Variants of an antibody Fv against a bromodomain-containing protein

The target, a bromodomain-containing protein: RSFSNRLSVSSTERTGGTVTPKRQEQLRFCARLLKEMLSKKHVAYAWPFYKPVDAKALGLHDYHDIIKHPMDLSTIKKKLDNRQYRDAQEFAADVRLMFSNCYKYNPPDHDAHLFQKFRQKAWNDCLKSL

The starting Fv, with heavy (HC) and light (LC) chains each numbered sequentially: VH: QVQLQESGPGLVKPSETLSLTCTVSGFNDDIRADHWVRQAPGKGLEWLGVIYLMEVTEYNTPFTSRLTISVDTSKNQFSLKLSSVTAADTAVYYCARHVRFSGAHWGQGTLVTVSS VL: EIVLTQSPDFQSVTPKEKVTITCRASQSVGNSLHWYQQKPDQSPKLLIKHTKTQASGIPSRFSGSGSGTDFTLTINSLEAEDAATYYCQQREDWPYTFGQGTKLEIK

Predicted structure:
Amino acid sequence: RSFSNRLSVSSTERTGGTVTPKRQEQLRFCARLLKEMLSKKHVAYAWPFYKPVDAKALGLHDYHDIIKHPMDLSTIKKKLDNRQYRDAQEFAADVRLMFSNCYKYNPPDHDAHLFQKFRQKAWNDCLKSL
Amino acid sequence: QVQLQESGPGLVKPSETLSLTCTVSGFNDDIRADHWVRQAPGKGLEWLGVIYLMEVTEYNTPFTSRLTISVDTSKNQFSLKLSSVTAADTAVYYCARHVRFSGAHWGQGTLVTVSS
Amino acid sequence: EIVLTQSPDFQSVTPKEKVTITCRASQSVGNSLHWYQQKPDQSPKLLIKHTKTQASGIPSRFSGSGSGTDFTLTINSLEAEDAATYYCQQREDWPYTFGQGTKLEIK
């Protein structure tokens, strides 16, 4: 089942500029989900996604040429805490962006393996347990 | 340039605690996984354990009761303590740090001999 | 615990030949299988990560393949400096384990 189906978020509620009580409740669920993803239970495969890629410190001279919209779990948490998501779909889009960046910069054989573990064990399995 | 250096006593008496420190230089990102591996003379590599962020640890099964891995972020160091050592714990001990996209960076290794 | 069994334990080879070393896991490790080279009195050096991705600075003659339980390290056109012991390592599940090693010598 997809994340949006689990939250029962309707696209028809996106026409307003303000966050409805239903959307606020859904965003609180996203905050709980993110807290679970950042917990020590998942650290063995989630740790590479905890903070922004520091391309200079890591010697990745082409990272920003390939990845135009960086994303990571700490940035998602800051956006959630600062109420920069209007609904759960915007939250889910940033999570998918983070995964897509990892796949795009790293062919399937490197951090893409940790990405698959994280997607399977932290993202999908957390949804099943919640 | 990431560099790792093991330090500690080269000789430890049986039943005592083996204590080693790995000092890391040339890299100061807290997004890492720090490992200890050992190699008995003439034998293969044996993974001992890892410490992640938030001081989460995982230890190889034979060592769960004797091994402690810890980190001192202010000194950019991580350490190993292995209690109740015997001659079977004689080995070259390596520290290693896993950094995103570059894999593991290893120290040069330090021989620890367990002998009376 | 996941046991990794390498084959052969020892191989004597002629320069410029193709060398293959295998690693079989007792259960699936997905693509979380890594290869190390260790020369005498040196620390292990990462060659191949996640089955087939070369580590930084590793010559193109080293390649990896496989998935699940069966993995291969290939050295295309062996050079004299490649004489070493080679280890596979899995990081799929705790505890992380190494294969027993394959010693490669030059004839």

All structures and effects on binding described here come from computational prediction, not from laboratory measurement.

(1) The first mutation is LC H50L, in CDR-L2. The histidine lies against target D109, H110 and H113 and hydrogen-bonds to the backbone of the first two. With this mutation, the binder is predicted to bind more strongly than the start. Leucine gives up the hydrogen bonds but still meets H110 and H113, suggesting that nonpolar contact with these rings serves better than polar bonds that compete with water. This variant becomes the incumbent, the design on which further mutations are made.

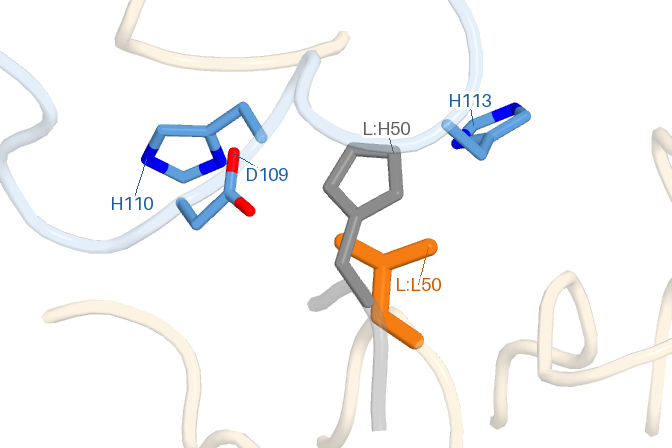
LC H50L beside target D109, H110 and H113, with the old side chain gray, the new one orange and target residues blue. These views use one predicted model apiece and draw its polar contacts as dashes; the text counts only contacts that most of the models share.

(2) HC F101N alters CDR-H3, where phenylalanine sits among target V53, L58, L60 and Y105 and forms backbone hydrogen bonds with H110 and D111. Relative to the incumbent, the mutation is predicted to disfavor complex formation greatly. No reliable binding mode emerges. A small polar amide probably cannot replace an aromatic ring in this hydrophobic cluster, and the phenylalanine stays.

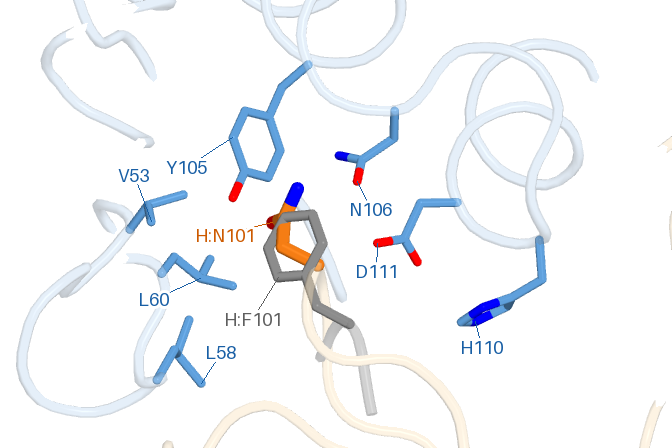
HC F101N with target V53, L58, L60, Y105, H110 and D111.

(3) HC V56Y replaces a CDR-H2 valine that touches target K40 and V43. Under this mutation, the modelled interface becomes neither appreciably stronger nor weaker. Tyrosine meets the same two residues, so its extra bulk seems to add little. Elsewhere, HC F27 gains contact with target A57 and L58, while the losses include the salt bridge from HC D30 to target K51. The incumbent stands.

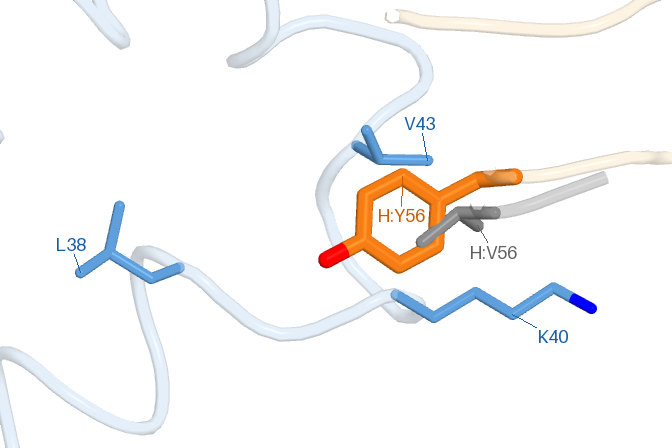
HC V56Y with target L38, K40 and V43.

(4) HC R100G concerns a CDR-H3 arginine that rests on target W47 and P48 and hydrogen-bonds to the backbone of P48, K51 and P52. The binder bearing glycine is expected to hold the target far less well than the incumbent, and it cannot be placed with confidence. Glycine has no side chain to make these contacts and may also loosen the loop. Arginine is retained.

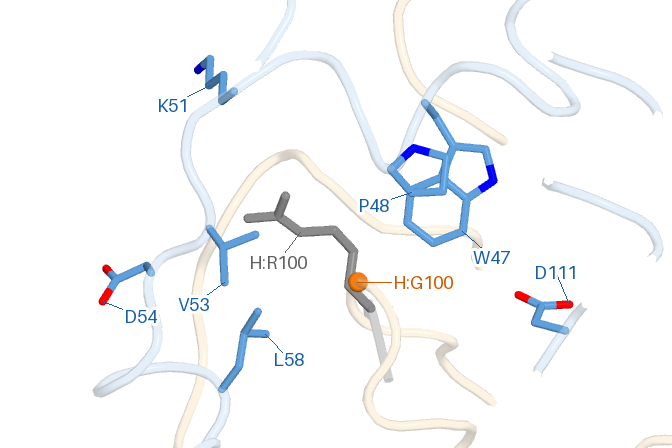
HC R100G with nearby target residues, including W47, P48 and K51.

(5) HC Y52L exchanges the CDR-H2 tyrosine that covers target V43, A44 and W47. Computed binding strength is much lower than for the incumbent, and the geometry of the complex is uncertain. Leucine is hydrophobic, but presumably lacks the reach and flat face that suit this patch. The mutation is dropped.

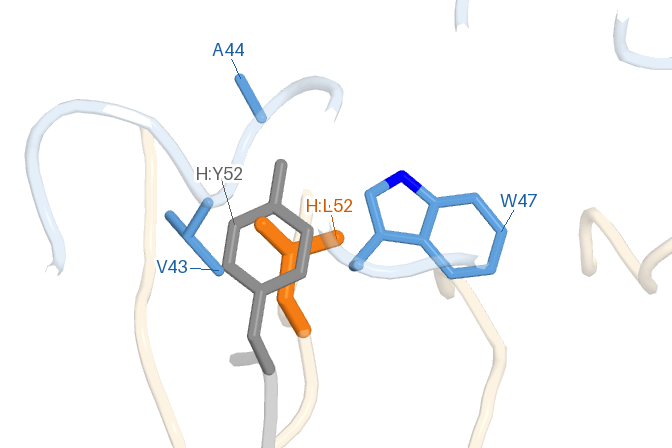
HC Y52L with target V43, A44 and W47.

(6) This round pairs HC Y52D, at the same tyrosine, with LC Y96F, at a CDR-L3 residue that has no persistent target contact. If both are made, the binder is predicted to bind far more weakly. No dependable structure results, and neither is kept. A carboxylate against a nonpolar patch is a plausible cause, in line with round 5, but the two effects cannot be separated.

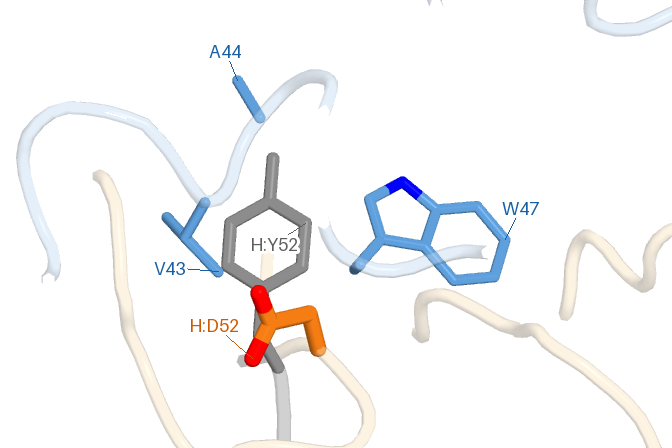
HC Y52D, superimposed on the incumbent's pose, with target V43, A44 and W47.

(7) HC S102R changes a CDR-H3 serine that only grazes target H110. Relative to the incumbent, it leaves predicted complex formation about the same. Arginine lies against target L58 and hydrogen-bonds to its backbone, and HC D29 also reaches that leucine, but HC D30 loses its salt bridge to target K51. Gains and losses may cancel. Serine stays.

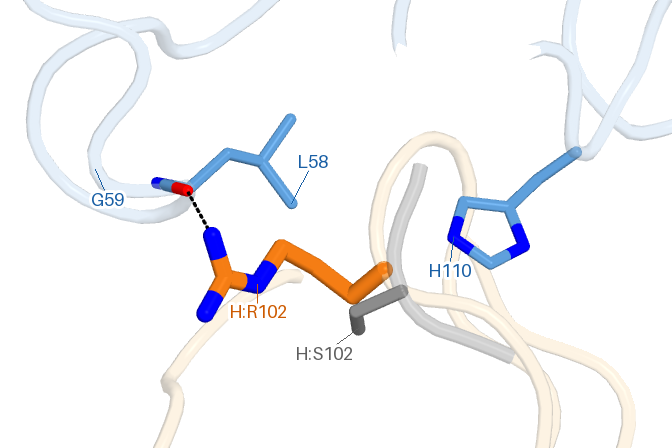
HC S102R with target L58, G59 and H110.

(8) HC F101S returns to the phenylalanine among target V53, L58, L60 and Y105. Under this mutation, the interface is predicted to become much weaker, with no trustworthy placement of the binder. Serine, like asparagine, is small and polar, which supports the inference that this site needs hydrophobic bulk. The incumbent is unchanged.

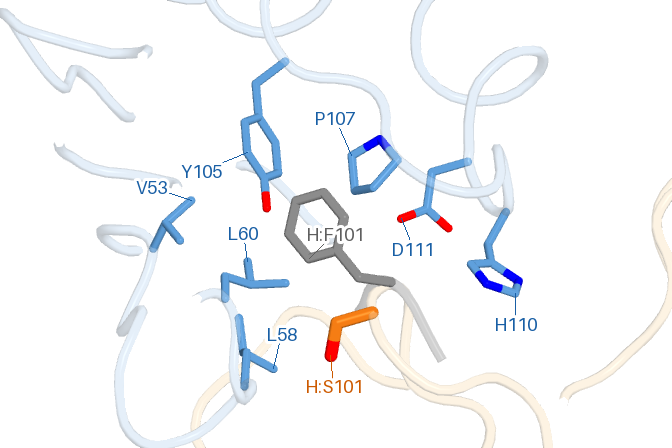
HC F101S, superimposed on the incumbent's pose, with target residues including V53, L58, L60 and Y105.

(9) HC L53K replaces a CDR-H2 leucine that leans on target Y50. The binder bearing lysine is expected to hold the target less well than the incumbent. The new positive charge lies close to target K51, making repulsion a likely reason. Framework residue LC K49 also loses contact with target H110. The mutation is not kept.

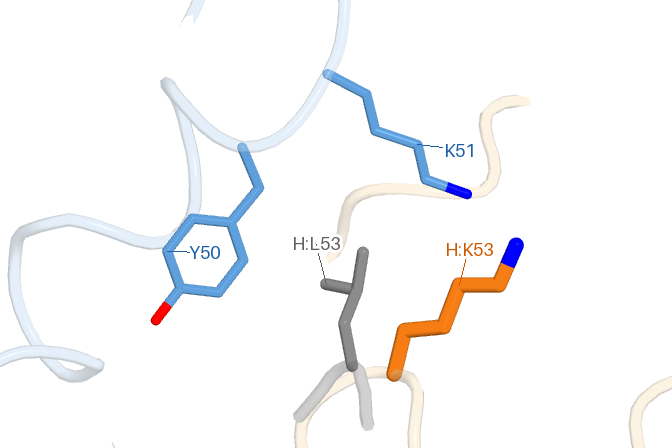
HC L53K with target Y50 and K51.

(10) HC D30Y, in CDR-H1, comes together with LC Y96F. The aspartate forms a salt bridge with target K51, while the LC tyrosine has no stable partner on the target. Predicted binding strength is far below the incumbent's, no clear binding mode is found, and both are discarded. The salt bridge disappears without net cost in rounds 3 and 7, so its loss alone seems insufficient. Added bulk at HC 30 or the LC mutation could be responsible.

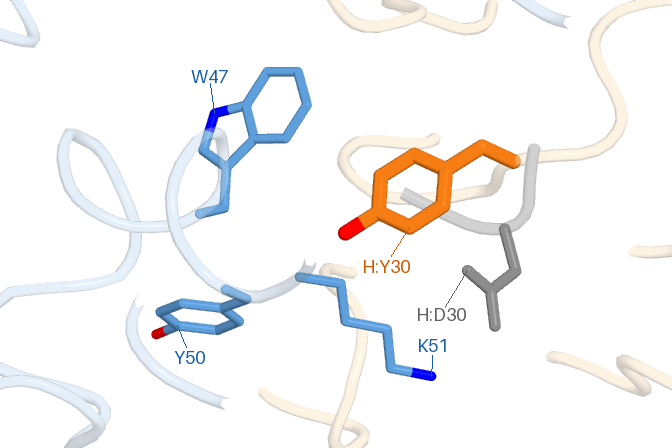
HC D30Y, superimposed on the incumbent's pose, with target W47, Y50 and K51.

(11) HC A33I, in CDR-H1, and HC R100L alter two residues that touch target W47, the arginine also bonding to the nearby target backbone. With both mutations, the binder is predicted to bind far less strongly, and its position on the target is unresolved. Leucine cannot supply the arginine's hydrogen bonds, and isoleucine may crowd the tryptophan, though neither effect is isolated. The incumbent stands.

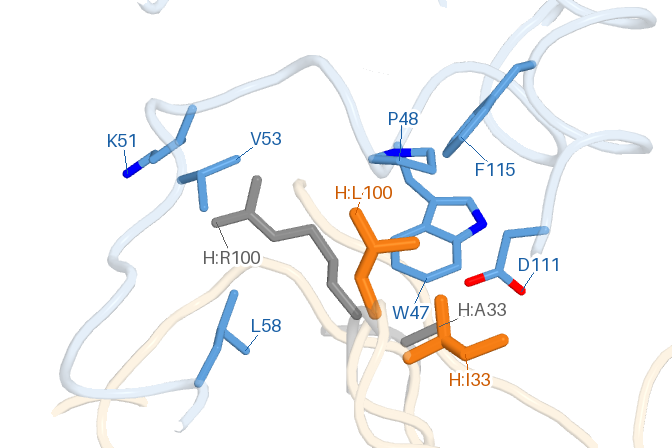
HC R100L and HC A33I with target residues including W47, P48 and K51.

(12) LC Y96W changes, on its own, the CDR-L3 tyrosine that lacks lasting target contact. Relative to the incumbent, it is computed to disfavor complex formation. Tryptophan finds no steady partner either. HC D29 gains contact with target L58 and LC K49 parts from target H110, but these shifts do not clearly explain the result. Tyrosine is retained.

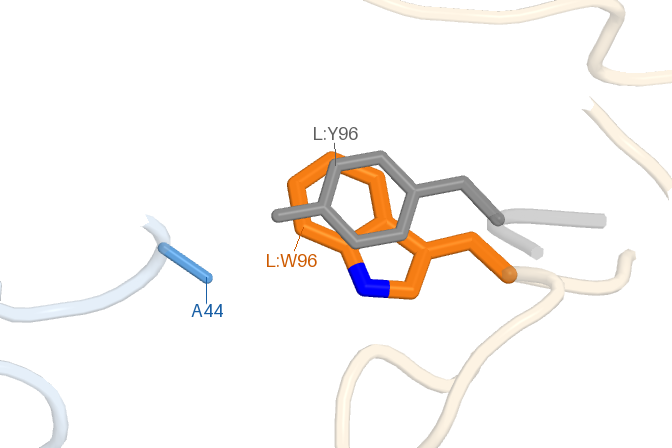
LC Y96W with target A44.

(13) HC R32Y and LC S32F alter the first CDR of each chain. The arginine only brushes target W47, and the serine scarcely reaches target H113. Under the pair, the modelled interface becomes stronger. HC Y32 remains marginal, whereas LC F32 lies against target H113 and K117. Among other shifts, HC E58 gains a salt bridge to target K40 and HC D30 loses its own to target K51. The phenylalanine's cover of the helix may explain the gain, but neither mutation is tested alone. Both enter the incumbent.

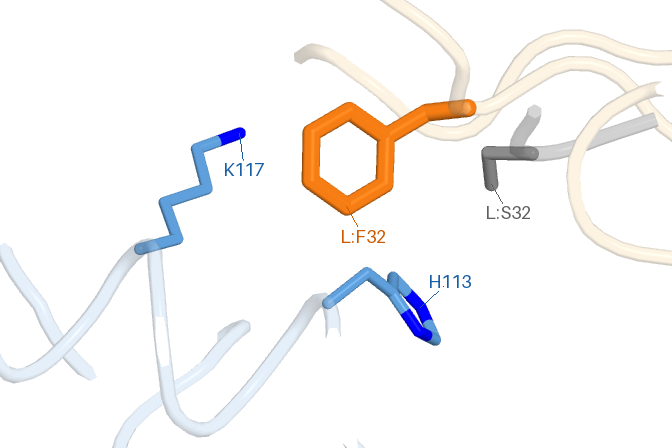
LC S32F with target H113 and K117.

(14) HC L53P revisits the CDR-H2 leucine, which now touches target Y50 and K51. Predicted binding strength is higher than for the incumbent. Proline keeps Y50 and trades K51 for W47, while HC I31 gains contact with target P48 and HC M54 with target Y50. Its compact ring avoids the charge introduced in round 9 and may steady the loop against the two aromatic residues. The mutation is kept.

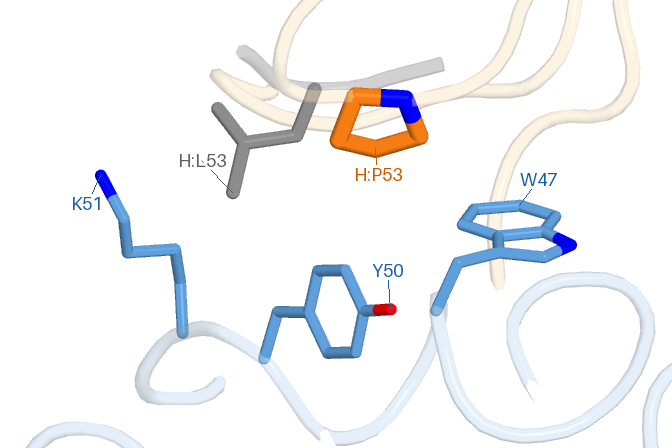
HC L53P with target W47, Y50 and K51.

The best design of the series carries HC R32Y, HC L53P, LC S32F and LC H50L, and is predicted to bind far better than the start, through a confidently modelled interface: VH: QVQLQESGPGLVKPSETLSLTCTVSGFNDDIYADHWVRQAPGKGLEWLGVIYPMEVTEYNTPFTSRLTISVDTSKNQFSLKLSSVTAADTAVYYCARHVRFSGAHWGQGTLVTVSS VL: EIVLTQSPDFQSVTPKEKVTITCRASQSVGNFLHWYQQKPDQSPKLLIKLTKTQASGIPSRFSGSGSGTDFTLTINSLEAEDAATYYCQQREDWPYTFGQGTKLEIK

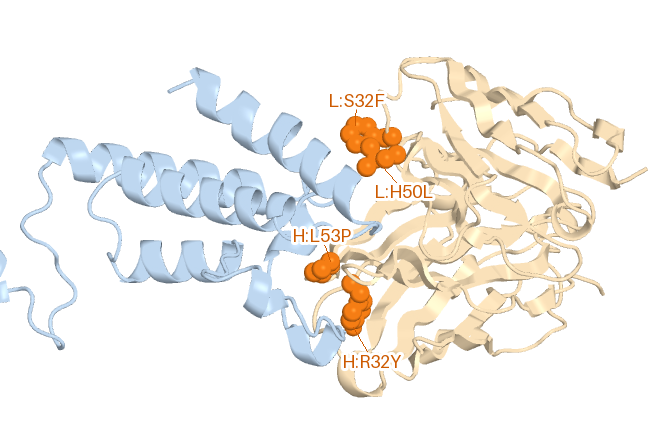
The final complex, with the target pale blue, the binder pale orange and side chains that differ from the start as orange spheres.

Against this target, the predictions favor an interface built on three HC side chains: an aromatic ring at 52 over target V43, A44 and W47, an arginine at 100 bonded to the backbone of target P48, K51 and P52, and a large hydrophobic ring at 101 among target V53, L58, L60 and Y105. Around this core they favor proline at HC 53, leucine at LC 50 beside target H113, and phenylalanine at LC 32 together with tyrosine at HC 32. The larger residues tried at HC 56 and 102 bring no computed advantage. The predictions argue against smaller replacements at the three core positions, positive charge beside target K51, and tryptophan at LC 96.